# Minibinder replacements against a ricin B lectin domain-containing protein

The target was a ricin B lectin domain-containing protein from Thermomonosporaceae.

Target sequence: MTLSRSARRAAALALATGTALTLAPLTAAHADGPAAIAAASRKTSVNKTANGTNAKGWIGWHDGWTSDKAEWNLTIRDTQAGRWCAQARIIIDRPGNDIEYTSKKVCGKNKTYTWKHTSGGVAFLRGVKVHLCKNLPVSNSYQSCTRVQYIKNPYYEY

Starting binder sequence: MTSEELIAELKEILKKYEANPDPAASRWLVALIRRIIRKLERGTKPPPTEATREELIAKMKEVAAENGVPFDEAETRRRIM

Predicted structure:
Amino acid sequence: MTLSRSARRAAALALATGTALTLAPLTAAHADGPAAIAAASRKTSVNKTANGTNAKGWIGWHDGWTSDKAEWNLTIRDTQAGRWCAQARIIIDRPGNDIEYTSKKVCGKNKTYTWKHTSGGVAFLRGVKVHLCKNLPVSNSYQSCTRVQYIKNPYYEY
Amino acid sequence: MTSEELIAELKEILKKYEANPDPAASRWLVALIRRIIRKLERGTKPPPTEATREELIAKMKEVAAENGVPFDEAETRRRIM
Repeated sequence: MTLSRSARRAAALALATGTALTLAPLTAAHADGPAAIAAASRKTSVNKTANGTNAKGWIGWHDGWTSDKAEWNLTIRDTQAGRWCAQARIIIDRPGNDIEYTSKKVCGKNKTYTWKHTSGGVAFLRGVKVHLCKNLPVSNSYQSCTRVQYIKNPYYEY
Repeated sequence: MTSEELIAELKEILKKYEANPDPAASRWLVALIRRIIRKLERGTKPPPTEATREELIAKMKEVAAENGVPFDEAETRRRIM
């Protein structure tokens, strides 16, 4: 890649400070092939605690022609000592059956797991439900779950 | 194919499903087609490629099947491919 492409675009007045992040070529970076994978947009912060589980990070969105996607980056932390593990669920709200995603269990006080995921395309994605749960290390059932947040899809226009 | 042409063809397809005597069955297919038309009318995305138009047809077919609505894939392809 040549410097001239970046220089043509980045030569705008953004050279005012030494903050490289301010000058990041937000749109000048090219992707291989005809389409770059867009970053998630309209992110909502998450920082909630319930059932010995903390989830901190964000949930954002991809707006498509026929369907949208939810994307999240959540650090799940076990906040308690003892026999219980921390776990989170992200539940896609749509007409018909919801779509559920479940994090790995996090077992051990202050142990963490960073959960990065992008859903499949959902035609009528109303929003997502954030559930924080406690579960036993070897159980496949949730022992207690609490909905801590509902985040509406800003691209839902039905 | 231009966005204007695609809008016109999608509006013709839409009329068919809006005329369905069971509007509850066609509700989500109608909603999907209207969403596509709105996005074309806003003009904030590049005109759909042929691959994108294939995806539009595939999703319309999927939504129709989920709701028990007969979907005329051949006509839809003739109009928008």

All structures and outcomes were computed rather than measured, with each effect judged by comparing predicted interfaces.

## Helix 2 and the target's acidic residues

Trial 1, A31E/L40M/R42N, was predicted to weaken binding relative to the starting design, the first parent. Binder N42 lost the arginine's salt bridge to target E157, position 31 moved from target Y158 to F124, and M40 stayed against target W65. The pose also shifted, so no single cause stood out.

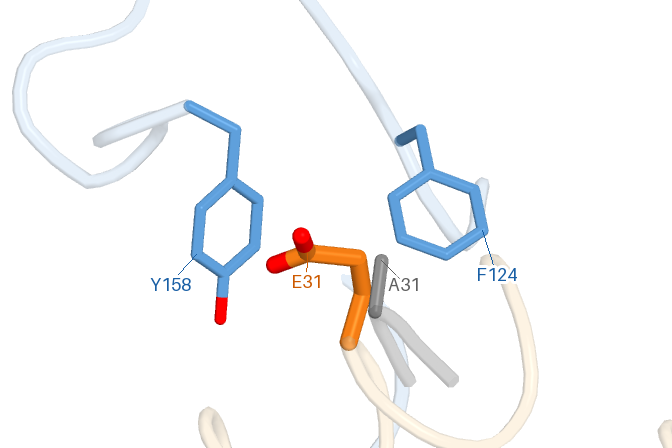
A31E near target F124 and Y158, with the old side chain gray, the new one orange and target residues blue. Only one of the repeated predictions is pictured each time, with dashes for its possible hydrogen bonds; the discussion ignores those that don't recur across predictions.

Trial 2, L40M/R42V, gave a poorer predicted binder. Methionine again preserved the contact with target W65, while valine could not pair with target E157. That lost charge pair was a plausible cost in both trials, although they also shared L40M.

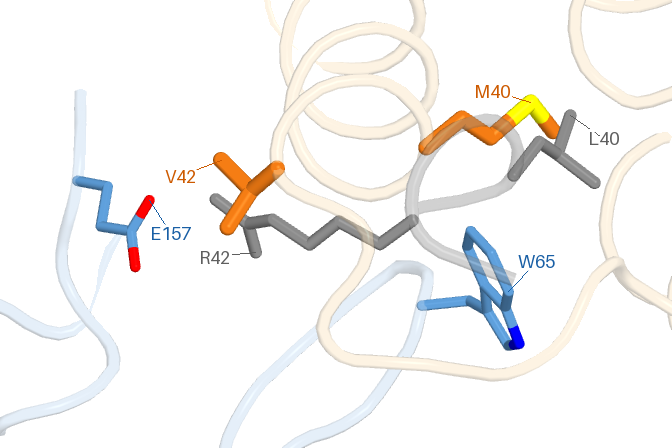
L40M/R42V beside target W65 and E157.

In trial 3, R35F/P48L was predicted to be severely damaging. Binder R35 had formed salt bridges with target D63 and D68 and hydrogen bonds to Y158 and the G64 and W65 backbone. Phenylalanine lay against target F124 and Y158 but could supply none of this polar chemistry. In the binder's loop, L48 kept the proline's contact with target W65.

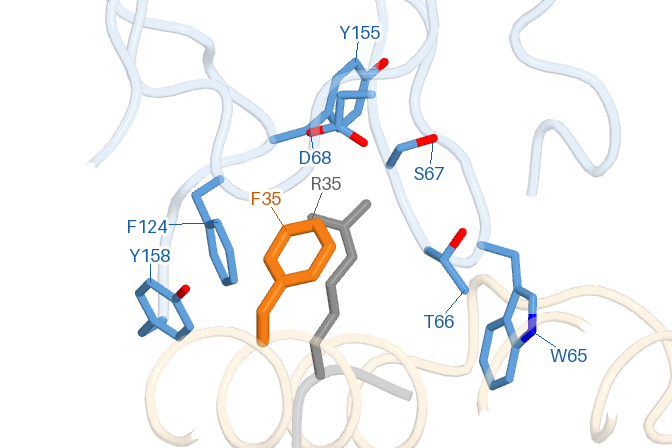
R35F among target W65, D68, F124 and Y158.

Trial 4, R35S/R38Y, was expected to hurt. The short serine gave up the R35 network and only grazed target E157. Binder Y38 rested against that glutamate without the arginine's salt bridge or backbone hydrogen bond, and binder R42 switched from it to target D63. Poorer charge pairing probably contributed.

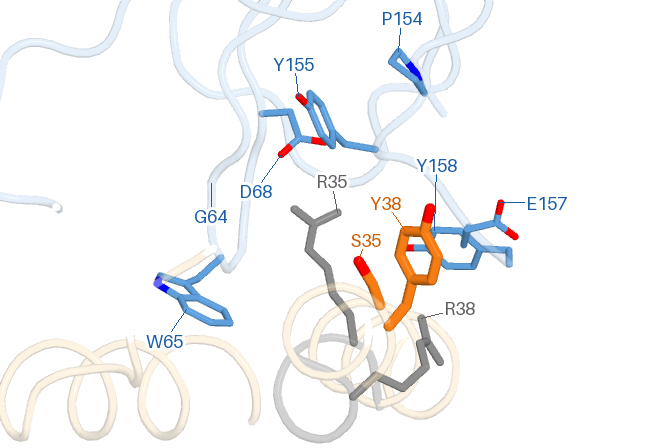
R35S/R38Y with target W65, D68, E157 and Y158.

Trial 5, K39R/V63A, was predicted to be deleterious. Binder R39 added salt bridges to target D68 and E157, but binder R35 lost its bridge to target D63, suggesting competition between the arginines. On helix 3, the smaller A63 no longer reached target F124, another possible cost.

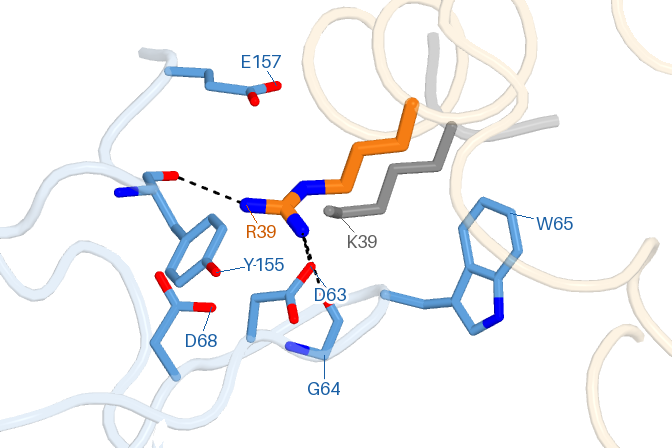
K39R near target D63, D68, Y155 and E157.

Trial 6, K39V/L56R, produced a much poorer predicted binder. No reliable pose emerged, so the new contacts were unknown. The replacements removed a lysine that had paired with target D63 and put a charge where leucine had met the ring of target W65.

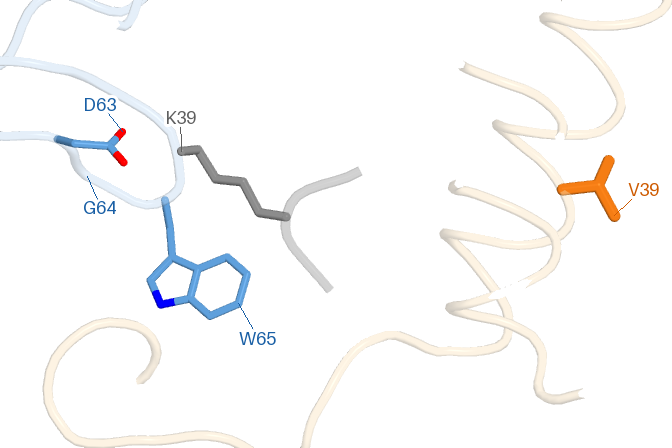
K39V laid onto the parent's pose, with target D63, G64 and W65.

In trial 7, L32F/R35E/K39R was predicted to weaken binding greatly. Again the binder could not be placed with confidence. Glutamate at position 35 might have been repelled by target D63 and D68, but the extra bulk at position 32, formerly against target T66, or R39 could also have mattered.

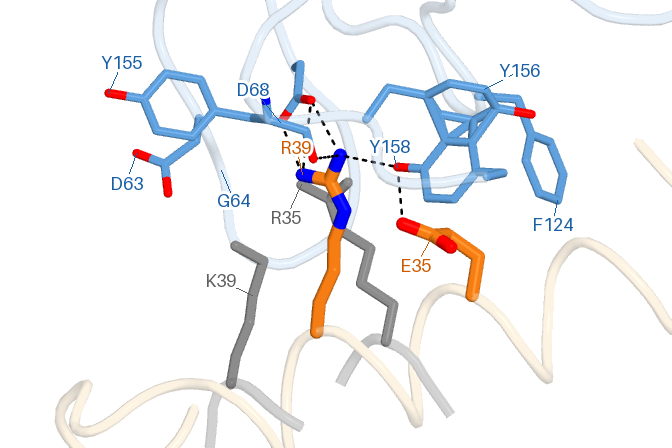
R35E/K39R with target D63, D68, F124 and Y158.

## The loop and helix 3 around target W65 and T66

Trial 8, K45R/K59F, was predicted to be damaging. Binder R45 kept the lysine's backbone hydrogen bond to target D63 and added a salt bridge, while F59 retained target T66 and reached A123. Binder I36 moved from target T66 to W65. These contacts did not explain the decline.

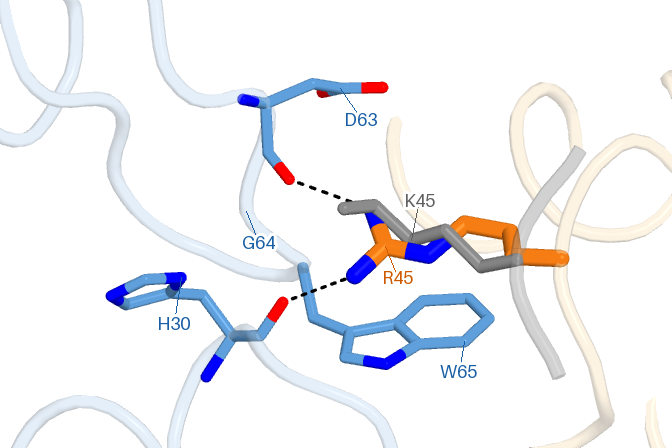
K45R near target D63, G64 and W65, with the parent laid onto the new pose.

Trial 9, L56M/N67Y, was predicted to strengthen binding and became the parent. The flexible M56 touched target T66 as well as W65. Binder Y67 hydrogen-bonded to the backbone of target P95, where asparagine had made no lasting contact, and neighbouring E66 gained a salt bridge to target R94. Helix 3 appeared more broadly engaged, though neither replacement was tested alone.

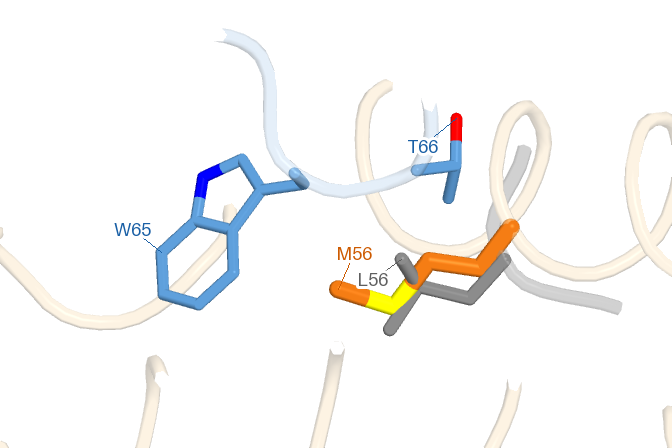
L56M beside target W65 and T66.

In trial 10, T52D/A65E was expected to help, and both replacements were carried forward. Binder D52 lay against target W65 as threonine had, and binder position 65 stayed out of contact. Binder R35 and K39 gained salt bridges to target E157, while R35 lost contacts along target W65 to S67. Any benefit seemed indirect.

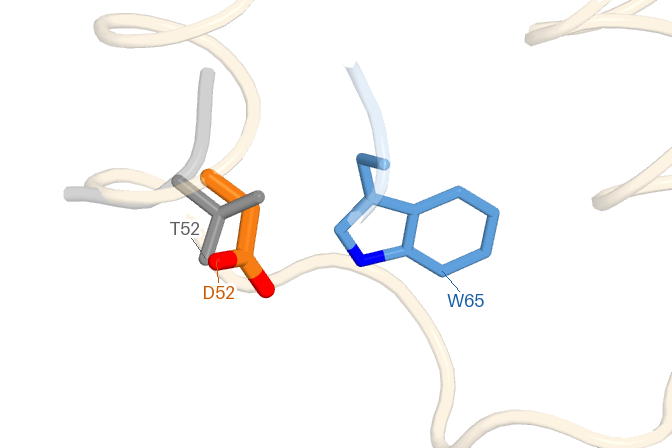
T52D next to target W65.

## Charged positions facing target D63 and E157

Trial 11, R35K/K45L, was predicted to be strongly deleterious. Although still positive, binder K35 lost the salt bridges to target D63, D68 and E157 and bonded instead to the target backbone at T66 and A123. Binder L45 lay along target D63 to W65 without the lysine's polar bonds. Charge alone apparently did not reproduce the role of arginine, whose broad tip can donate hydrogen bonds in several directions.

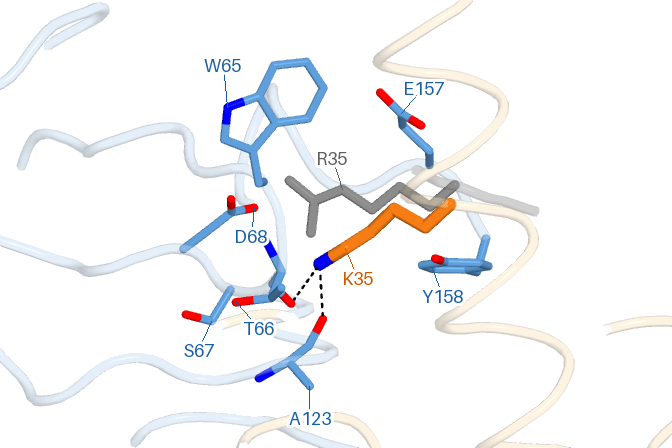
R35K among target T66, D68, A123 and E157.

Trial 12, R35S/D52I, was predicted to be neutral, and the parent was kept. Serine retained only the contacts with target Y158, including a hydrogen bond, while isoleucine sat against target W65. A hydrophobic neighbour for that ring may have offset the lost salt bridges, but the contacts did not establish this. R35 was evidently not indispensable in every setting.

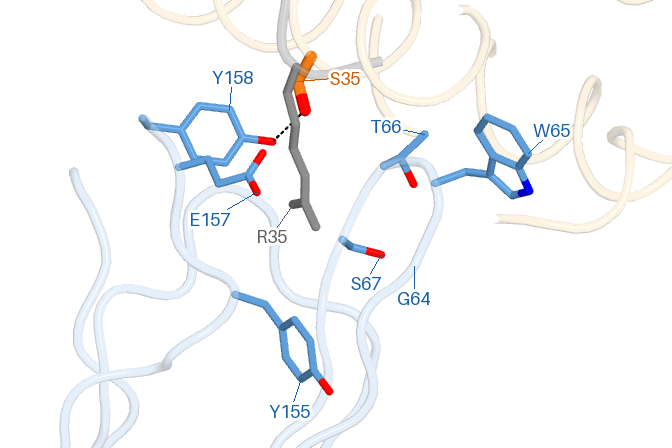
R35S with target W65, T66, E157 and Y158.

Trial 13, I36K/K39R/E55K, yielded a poorer predicted binder. Binder K36 still met target T66, and K55 still only brushed it. R39 added hydrogen bonds to the target backbone at G64 and Y155, but binder R35 lost its bridge to target D63. This echoed trial 5 and again suggested competing arginines.

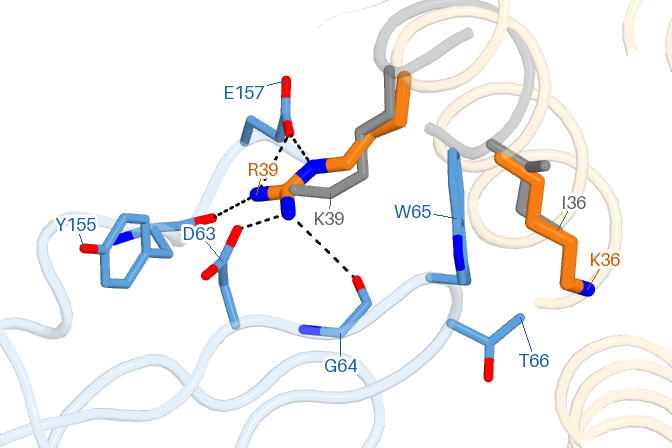
I36K/K39R near target D63, T66, Y155 and E157.

In trial 14, R35A/K45P/E66R was expected to hurt badly. Alanine kept only a contact with target Y158, and proline stayed on target W65 without bonding to D63. Binder R66 put a positive charge beside target R94, where glutamate had formed a salt bridge. Each replacement removed charge pairing, so the blame could not be divided.

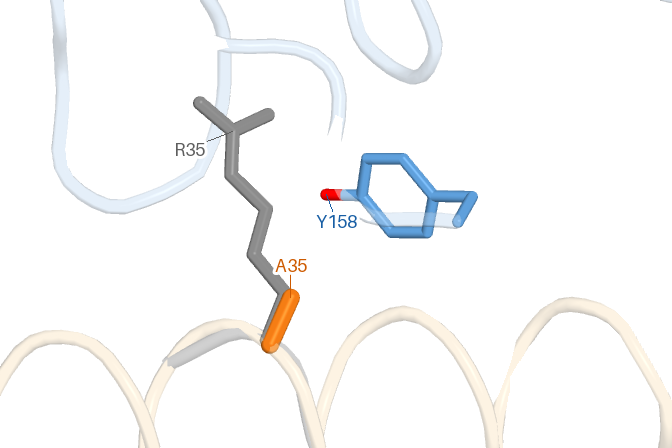
R35A beside target Y158, with the parent laid onto the new pose.

## The surface around target P95, F124 and Y158

Trial 15, W28V/R38Y/K59Q, was predicted to be highly damaging. Binder W28 had spanned target P95 and F124, whereas the small valine reached only F124. Binder Y38 hydrogen-bonded to target E157 but could not keep the salt bridge, and Q59 stayed on target T66. The pose shifted and binder R35 lost its bridges to target D63 and E157, suggesting that helix 2 had lost support.

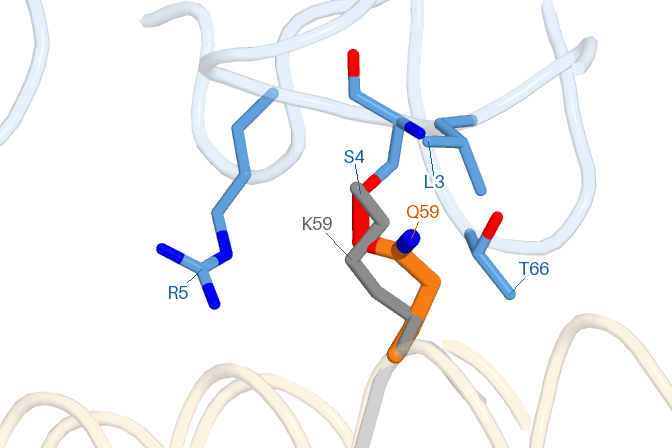
K59Q with target L3, S4, R5 and T66, the parent laid onto the new pose.

Trial 16, A31I/E66Q, was predicted to weaken binding. Isoleucine touched target F124 in addition to Y158, but uncharged Q66 lost the salt bridge to target R94 and only skimmed P95. Together with trial 14, this hinted that an acid suited binder position 66, though added bulk at position 31 may also have cost something.

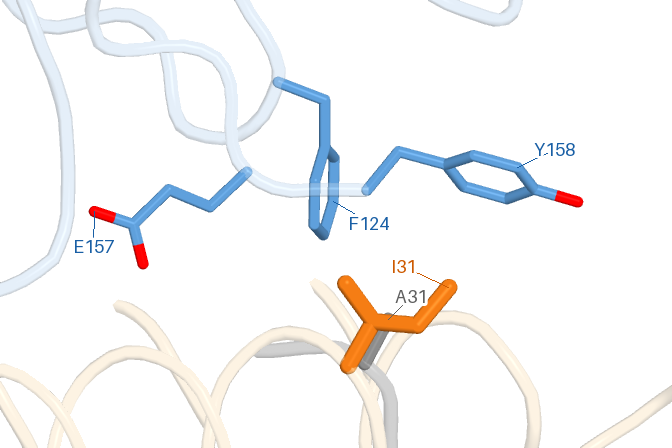
A31I near target F124, E157 and Y158.

## Positions flanking target D63 to S67

Trial 17, R35K/K45I, was predicted to be deleterious. This time binder K35 kept a salt bridge to target D68, but not those to D63 and E157 or the arginine's hydrogen bonds. Binder I45 remained against target W65 and gave up the bonds to D63.

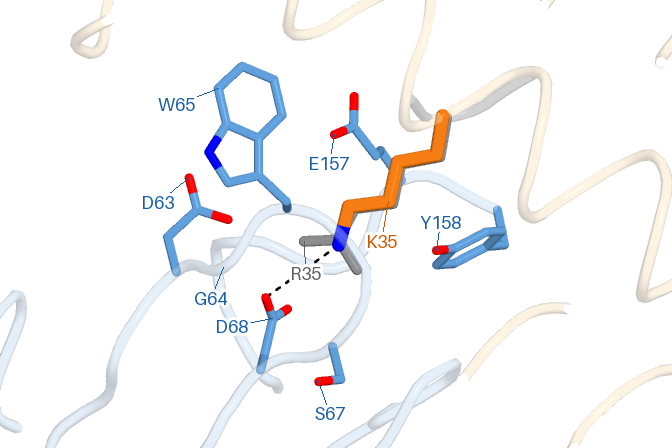
R35K among target D63, D68, E157 and Y158.

In trial 18, L32P/K45I/K59Q was predicted to be tolerated, with no clear change, and the parent stayed. Proline, usually awkward in a helix, kept the leucine's contacts with target T66 and F124. Binder Q59 gained hydrogen bonds along target W65 to S67, which it had not made in trial 15. Binder I45 behaved as in trial 17, pointing to R35K as the likelier cost there, unless the other replacements compensated here.

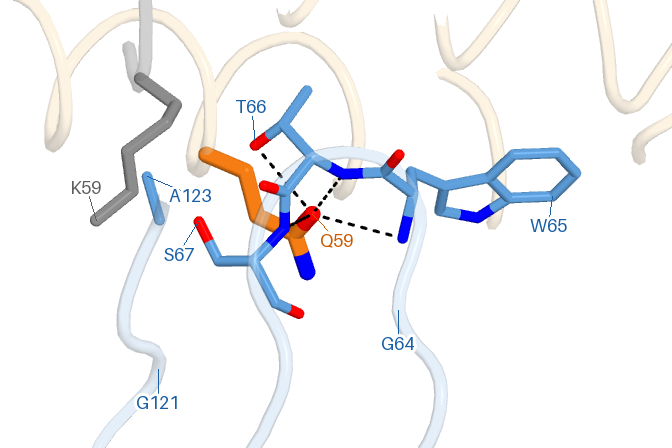
K59Q beside target W65, T66, S67 and A123.

Trial 19, L14A/T44D/K45F, was predicted to be beneficial and became the parent. Binder F45 exchanged the lysine's polar bonds for a ring lying along target D63, G64 and W65. Binder R35 regained contacts along target W65 to S67 and let go of E157. Binder position 14 remained out of contact, and D44 brought a like charge near target D63. The phenylalanine was thus the likeliest contributor, but it was not isolated, and leucine had touched the same residues in the poor variant of trial 11.

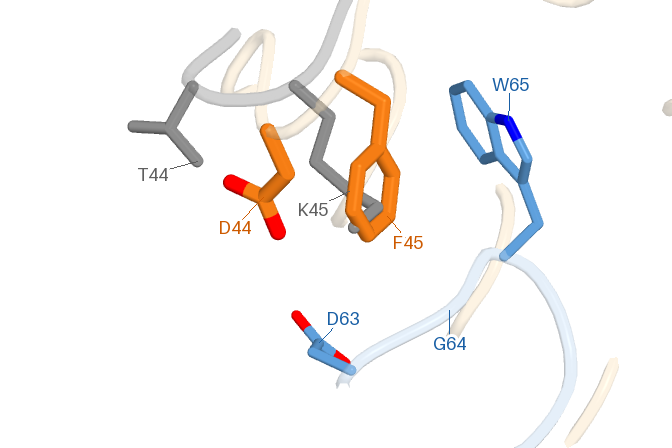
T44D/K45F with target D63, G64 and W65.

## The whole interface

The best design came from trial 19 and carried L14A/T44D/K45F/T52D/L56M/A65E/N67Y. It was a far better predicted binder than the starting design, and its interface was modelled with confidence.

Final binder sequence: MTSEELIAELKEIAKKYEANPDPAASRWLVALIRRIIRKLERGDFPPPTEADREEMIAKMKEVAEEYGVPFDEAETRRRIM

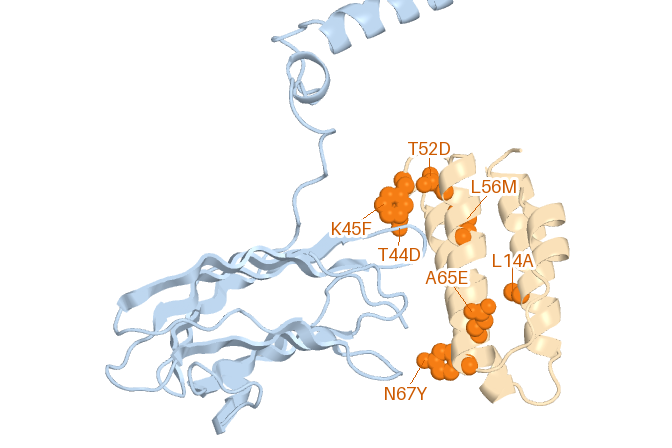
The final complex, with the target pale blue, the binder pale orange and side chains that differ from the start as orange spheres.

The predictions favored a positively charged face on binder helix 2, opposite target D63, D68 and E157: arginine at positions 35, 38 and 42, and lysine at 39. R35 made the richest network, and every variant lacking it fared worse except R35S/D52I. On helix 3, they favored glutamate at position 66, opposite target R94.

They also favored a largely hydrophobic cradle for target W65 and T66, built from binder L32, I36, L40, F45, P48 and M56, with D52 and K59 alongside. Binder W28 covered target P95 and F124, binder V63 also met F124, and the small binder A31 sat against target Y158. Binder A14, D44, E65 and Y67 arrived in improving combinations but had no evident favorable contact in the final model, so their value remained uncertain.

The changes to avoid, all inferred from combined replacements, were removing or reversing the positive charges on helix 2, putting arginine at position 39 beside R35, shrinking W28 or V63, placing a charge at position 56, and giving up the acid at 66. Extra contacts alone did not ensure stronger predicted binding, particularly when existing salt bridges were lost along the way.